Reading a nanobody's interface with a LysR family regulator

The starting design is a 122-residue nanobody that sits against a helical face and a neighbouring strand of its target, a LysR family transcriptional regulator from Hyphomicrobiales. Nothing here is measured: structures and binding effects are all computational predictions.

Target sequence: MNDQHTEEADVGEKHRDGLFVRVYFGDGRHVGPGMIDLLETIRAERSILSAAKKMGMSYRRAWLLIDEVGRNFREPVVETYPGRRGHGTDLTAFGERLIALFRAIEAKSAAATAQETAELRAALATEPVGGMDAPPATAKSAAKNASRRSGAR

Starting nanobody: QVQLQESGGGLVQAGGSLRLSCTTSGFTSGIFAISWFRQAPGEEREFVGAIPWNEGITYYADSVKGRFTISRDNAKNTFYLQMNSLKTEDTAVYYCAAVTSPSTRRDHYKYWGQGTQVTVSS

Predicted complex (target, then binder):
């Protein structure tokens, strides 16, 4: 198994707020928010290709994610419907239920831990601080010397 | 709905090659992919590989990657499974199947051919 996370959309370009929830079933199978986000986007776009573009992922990655989440369960999560106007892709009834269940888990988890997360928020520093290569947040008298040391890449 | 018919099975020596065909007919609107599955005696059907009906990337099970190739001839409504470097473990009934969603799970496939026997002798 690859040790890397499959949900690379969380690499810091998006400023997420709240809990990150992933459900593991004890045998290597799981459902995470990236899978659910893709299904919700497919519901809106009625196209896997368009949904993948909106989420900034390749069509191949979208295909593999849909297969991954679908293989967990006895029923597929999306369906292409013959005879409908166009060649759209819709969620199945199970796909809709999966979204509803996952979003309910997220909402209930957030509600149950609201006191703890409020305490964490109250403990935050006033402003975020950049990474190793960013200027110091308090770039005052020591900034020039620190910059010369950090310049050795 | 779509009908699928496999052909090209037979007896082949280990290390040899064989090409299976899957001819499609009937209504194909809504088909997402054509896939190959195989079933050895006493085993469940297992996914071998898939080719999207429209544009996309062919996908293969790890056990056959590098040895098997799926292709299609749109002019003849025919899909092929080219099997090279065959091993005795590849002995199975091979099925062509169609699905209306991205899936490698057997239970999601509703349209199946009758199967064609491939026997790899040592």
């Amino acid at each position: 198994m690859n040790d890397q996370h499959t949900e690379e959309a969380d690499v810091g370009e998006k400023h997420r707020d709240g809990l990150f929830v992933r459900v593991y079933f004890g045998d290597g199978r799981h459902v995470g928010p990236g899978m659910i986000d893709l299904l919700e986007t497919i519901r809106a776009e009625r196209s896997i290709l368009s949904a993948a573009k909106k989420m900034g992922m390749s069509y191949r990655r979208a295909w593999l994610l849909i297969d991954e989440v679908g293989r967990n369960f006895r029923e597929p999560v999306v369906e292409t419907y013959p005879g409908r106007r166009g060649h759209g892709t819709d969620l199945t009834a199970f796909g809709e239920r999966l979204i509803a269940l996952f979003r309910a888990i997220e909402a209930k988890s957030a509600a149950a831990t609201a006191q703890e997360t409020a305490e964490l928020r109250a403990a935050l520093a006033t402003e975020p601080v950049g990474g190793m290569d960013a200027p110091p947040a308090t770039a005052k008298s020591a900034a020039k010397n620190a910059s010369r040391r950090s310049g050795a890449r | 709905q779509v009908q699928l018919q496999e052909s090209g099975g037979g007896l082949v020596q280990a290390g040899g090659s064989l090409r299976l065909s899957c001819t499609t007919s009937g209504f194909t609107s809504g088909i997402f992919a054509i896939s190959w599955f195989r079933q050895a005696p006493g085993e469940e059907r297992e996914f071998v590989g898939a080719i999207p009906w429209n544009e996309g990337i062919t996908y293969y099970a790890d056990s056959v990657k590098g040895r098997f190739t799926i292709s299609r001839d749109n002019a003849k409504n025919t899909f092929y499974l080219q099997m090279n470097s065959l091993k005795t473990e590849d002995t199975a009934v091979y099925y062509c199947a169609a699905v209306t969603s991205p899936s490698t799970r057997r239970d999601h496939y509703k349209y199946w051919g009758q199967g064609t026997q491939v026997t790899v002798s040592s």

Residues are numbered sequentially along each chain. The nanobody's third binding loop, CDR3, reaches from the target's helix around Trp63 and Asp67 to its strand at Val78 to Thr80. CDR1 rests on the target's Trp63 and Pro82, and CDR2 on its Arg60, Trp63 and Leu64. Every substitution is in the nanobody, and each mutant is compared with the parent, the best design so far.

Would proline 102 to methionine tighten or loosen the predicted grip? Loosen it, by a lot. In the parent, this CDR3 proline nestles against the target's Ile48, Trp63 and Ile66, while the mutant has no reliable placement. Methionine is also hydrophobic, so its greater length may be the trouble.

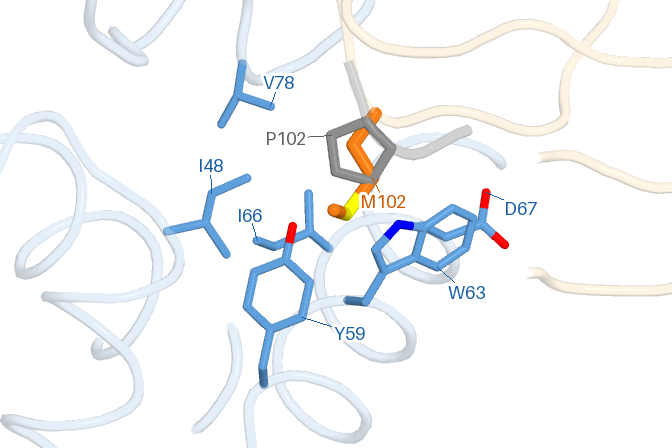
Proline 102 to methionine near target Ile48, Trp63 and Ile66, with the old side chain gray, the new one orange and target residues blue. Dashes in these pictures mark polar contacts in a single prediction; the discussion ignores those that don't recur across predictions.

Is serine 103 to proline expected to improve or worsen binding? Worsen it greatly. This CDR3 serine only grazes the target's Asp67, so lost contacts hardly explain why the mutant finds no clear pose. Proline may force a backbone shape that suits the loop poorly.

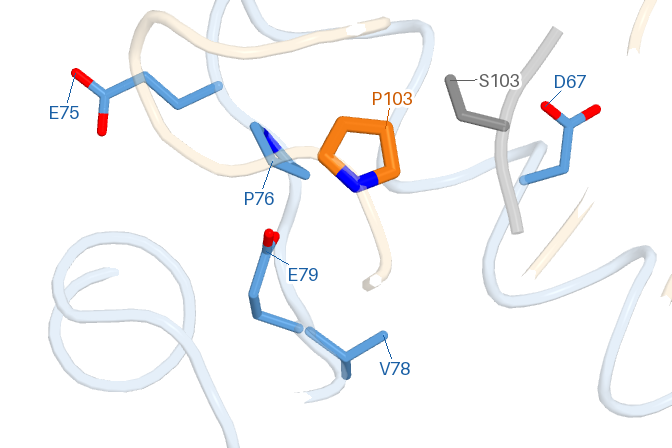
Serine 103 to proline, overlaid on the parent's pose near target Asp67, Pro76 and Val78.

Does histidine 108 to glycine strengthen or weaken the modelled complex? Weakens it severely. The CDR3 histidine lies against the target's Gly70, Glu75 and Pro76 and hydrogen bonds to the backbone of Phe73 and Arg74. Glycine has no side chain to do this work, which probably explains the mutant's uncertain placement.

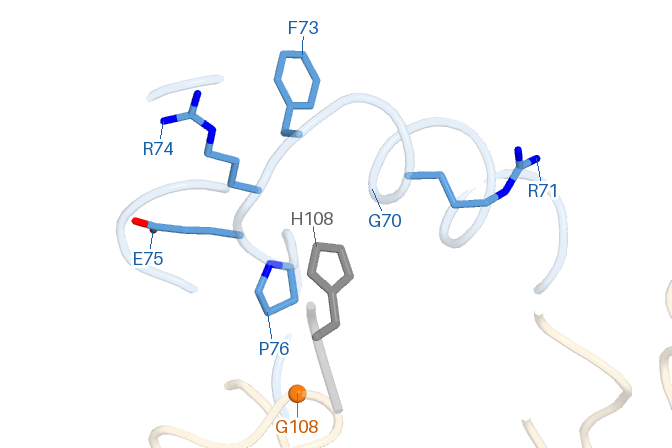
Histidine 108 to glycine, overlaid on the parent's pose near target Gly70 and Phe73 to Pro76.

Is threonine 104 to proline predicted to give a better, worse or equivalent binder? A far worse one, without a dependable pose. Thr104, in CDR3, hydrogen bonds to the target's Asp67 and Arg71, and its backbone also bonds to Asp67. Proline lacks both a hydroxyl and a backbone NH, so it likely dismantles this network.

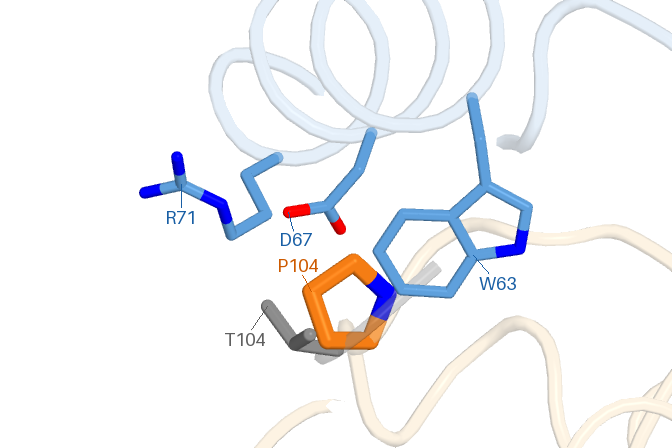
Threonine 104 to proline, overlaid on the parent's pose near target Trp63, Asp67 and Arg71.

Would threonine 104 to asparagine tighten or loosen the computed grip? Loosen it sharply, leaving the pose in doubt. Asparagine can form hydrogen bonds, but its amide reaches farther than threonine's hydroxyl. Pairing with the target's Asp67 seems to depend on geometry as well as polarity.

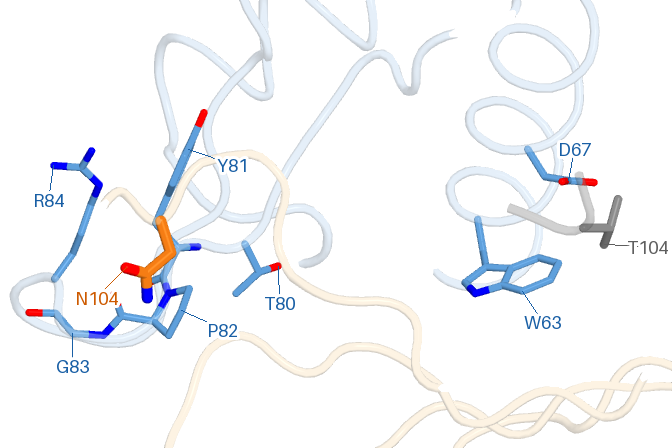
Threonine 104 to asparagine, overlaid on the parent's pose with target Trp63, Asp67 and Thr80 to Arg84.

Does serine 103 to arginine improve or worsen predicted binding? Worsens it badly, and no trustworthy pose emerges. Serine's faint contact with the target's Asp67 explains little, but the proline and arginine results together suggest that the loop needs something small and unconstrained here.

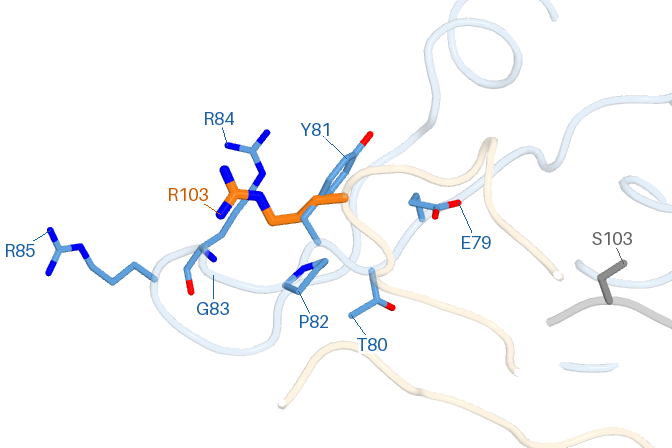
Serine 103 to arginine, overlaid on the parent's pose with target Glu79 to Arg85.

Does aspartate 107 to arginine strengthen or weaken the predicted complex? Weakens it greatly. This CDR3 aspartate just brushes the target's Arg74. Reversing its charge could turn a mild attraction into repulsion, though the mutant's placement is too uncertain to confirm that.

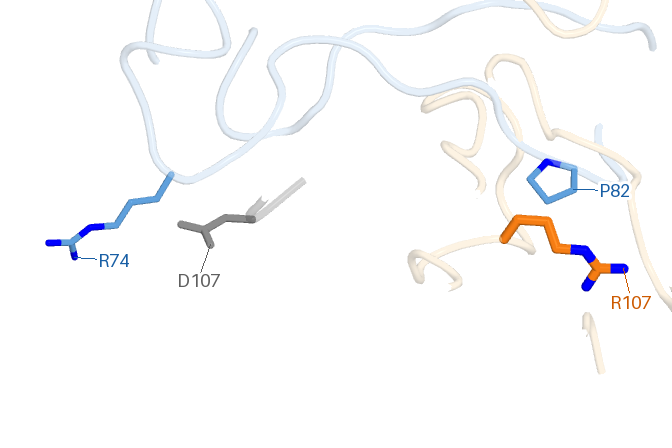
Aspartate 107 to arginine, overlaid on the parent's pose with target Arg74 and Pro82.

How does histidine 108 to leucine rate in the predictions: better, worse or equivalent? Far worse, with no settled pose. Leucine offers similar bulk, but its side chain cannot hydrogen bond to the target's backbone at Phe73 and Arg74. Filling the space is apparently not enough.

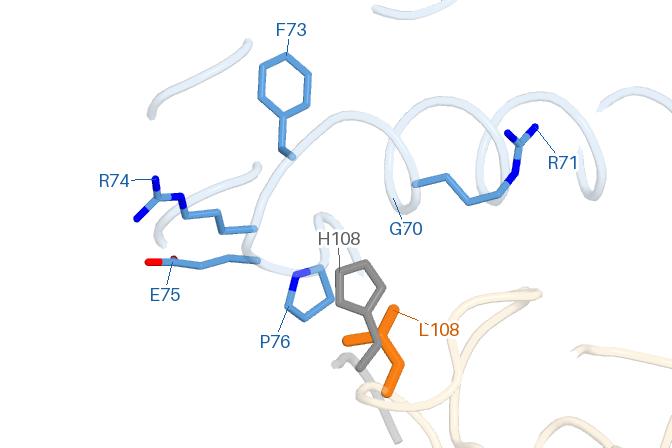
Histidine 108 to leucine near target Gly70 and Phe73 to Pro76.

Would threonine 104 to isoleucine tighten or loosen the modelled grip? Loosen it drastically, with no convincing placement. Isoleucine keeps threonine's branched shape but lacks its hydroxyl, which points to the importance of polar contact with the target's Asp67.

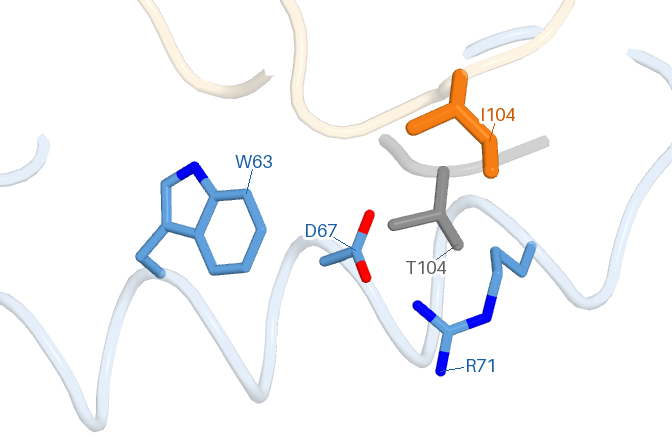
Threonine 104 to isoleucine near target Trp63, Asp67 and Arg71.

Is phenylalanine 27 to tryptophan expected to improve or worsen binding? Improve it, and this mutant becomes the parent. Neither ring keeps up contact with the target from this CDR1 position, but the nanobody's Pro52 now rests on target Trp63. The benefit may be indirect, with the larger ring adjusting how the loops sit.

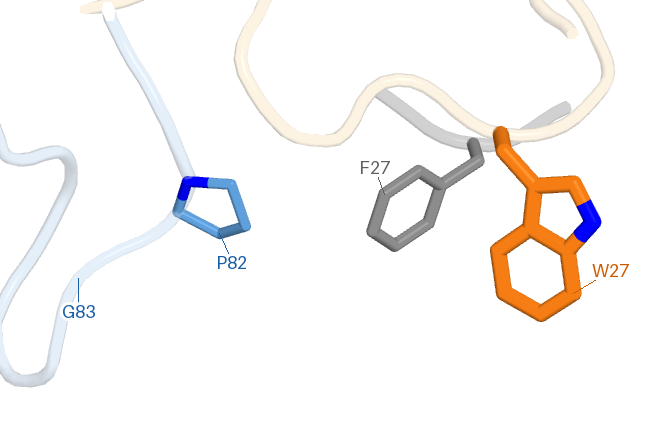
Phenylalanine 27 to tryptophan, shown with target Pro82 and Gly83.

Does isoleucine 57 to lysine strengthen or weaken the computed complex? Weakens it. The CDR2 isoleucine leans on the target's Arg60, whereas lysine makes no lasting contact, perhaps because the positive charges repel. The nanobody also loses Pro52's packing against Trp63 and Thr104's hydrogen bond to Arg71. Isoleucine stays.

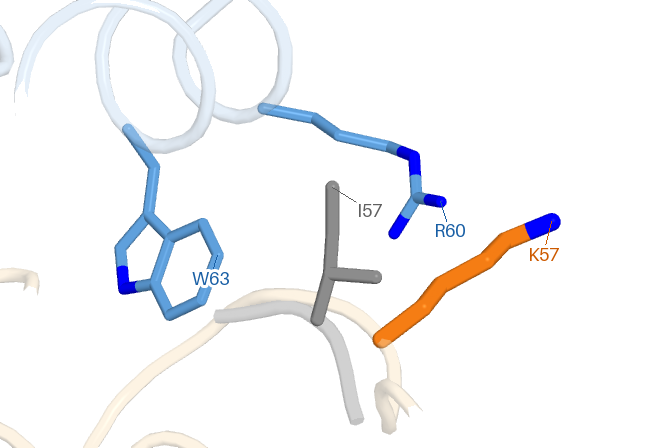
Isoleucine 57 to lysine near target Arg60 and Trp63.

Is histidine 108 to arginine predicted to give a better, worse or equivalent binder? A much worse one, which cannot be placed reliably. Arginine can donate hydrogen bonds, but it is long and charged. Taken with glycine and leucine, it suggests that the target's loop at Phe73 and Arg74 suits a compact polar ring.

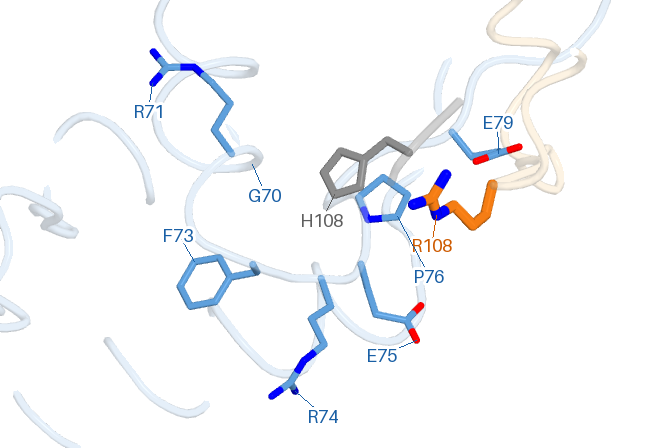
Histidine 108 to arginine, overlaid on the parent's pose near target Gly70 and Phe73 to Pro76.

Would proline 52 to alanine tighten or loosen the predicted grip? Tighten it greatly, so Ala52 joins Trp27 in the parent. Alanine keeps this CDR2 position's contact with target Trp63. Nearby, the nanobody's Glu55 and Ile57 now pack against the target's Tyr59, with Glu55 adding a hydrogen bond. In exchange, Ile57 leaves target Arg60, Ser101 leaves target Val78, and Thr104 loses its bond to target Arg71. Removing the proline ring plausibly lets CDR2 settle into a better fit.

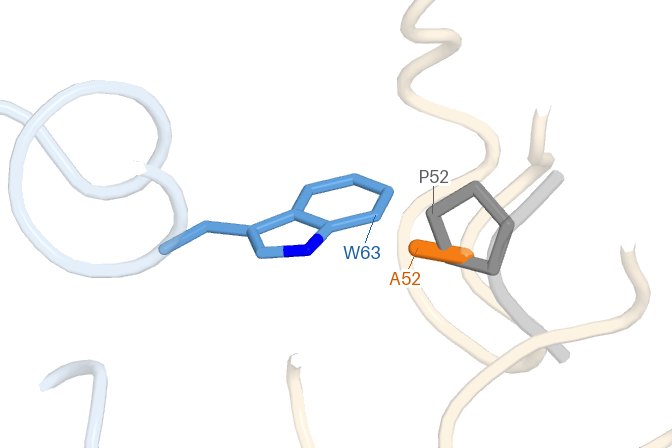
Proline 52 to alanine beside target Trp63.

In this parent, does proline 102 to methionine improve or worsen predicted binding? Worsens it greatly, again with no credible pose. Here the proline touches the target's Ile48, Trp63, Ile66 and Val78, and its backbone hydrogen bonds to that of Asp67. The site still appears too snug for a long side chain.

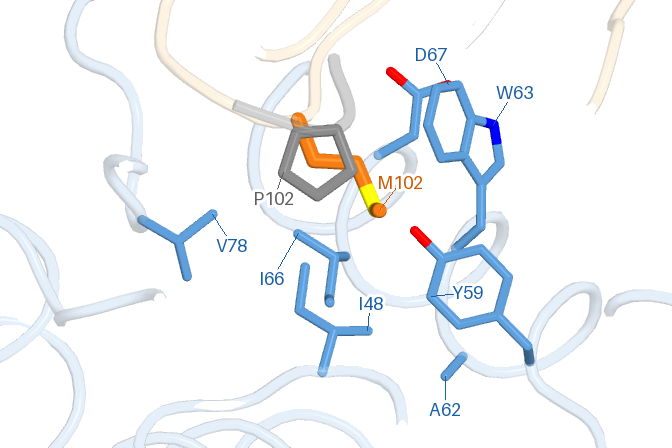
Proline 102 to methionine among target Ile48, Trp63, Ile66 and Val78.

Does proline 102 to alanine strengthen or weaken the modelled complex? Strengthens it, and the substitution is kept. Alanine holds on to the target's Ile66 and Val78 but gives up proline's other contacts, and the pose shifts. The nanobody's Phe32 gains packing against target Ile66 and a backbone hydrogen bond to Trp63, while its Trp27 reaches target His87. CDR1 also loses contacts, from Ser29 to target Pro82 and from Gly30 and Phe32 to target Thr80. A smaller residue may let the nanobody seat more closely on the helix, which would also fit methionine's poor showing.

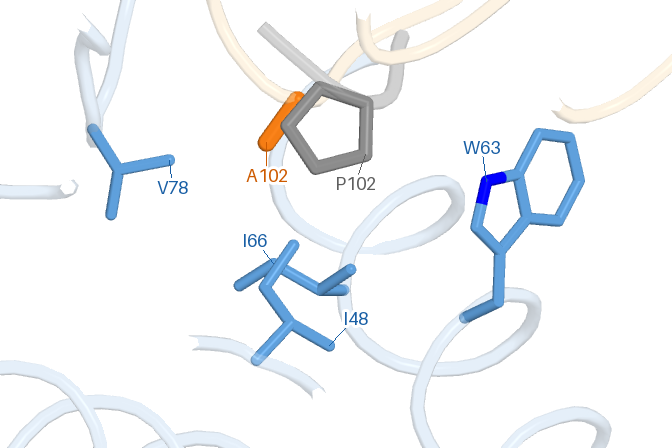
Proline 102 to alanine among target Ile48, Trp63, Ile66 and Val78.

The best design overall carries Trp27, Ala52 and Ala102. It is predicted to bind far better than the start, with a confidently modelled interface.

Final nanobody: QVQLQESGGGLVQAGGSLRLSCTTSGWTSGIFAISWFRQAPGEEREFVGAIAWNEGITYYADSVKGRFTISRDNAKNTFYLQMNSLKTEDTAVYYCAAVTSASTRRDHYKYWGQGTQVTVSS

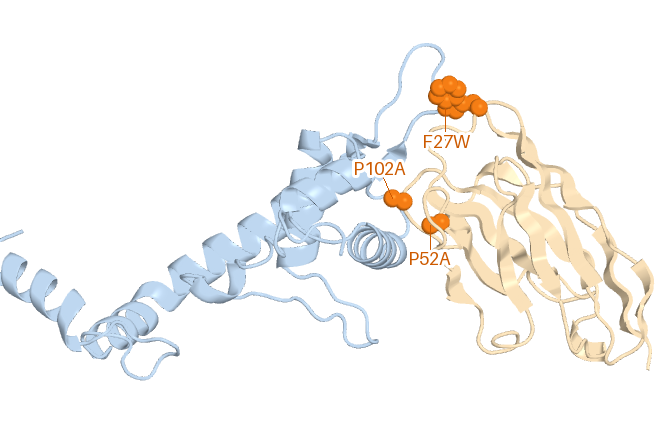
The final complex, with the target pale blue, the nanobody pale orange and the changed side chains Trp27, Ala52 and Ala102 as orange spheres.

The predictions favor a binder that covers the target's hydrophobic patch at Ile48, Trp63, Ile66 and Val78 and makes well-placed hydrogen bonds around it. On the nanobody, that means aromatic Phe32 and a small alanine at 102 over the patch, Thr104 paired with target Asp67, His108 against the backbone of target Phe73 and Arg74, and Thr100 along the target's strand. They also favor tryptophan at 27, alanine at 52, isoleucine at 57, serine at 103 and aspartate at 107. They argue against methionine at 102, proline at 103, positive charges at 57, 103, 107 or 108, and giving up the short hydroxyl-bearing side chain at 104 or the polar ring at 108.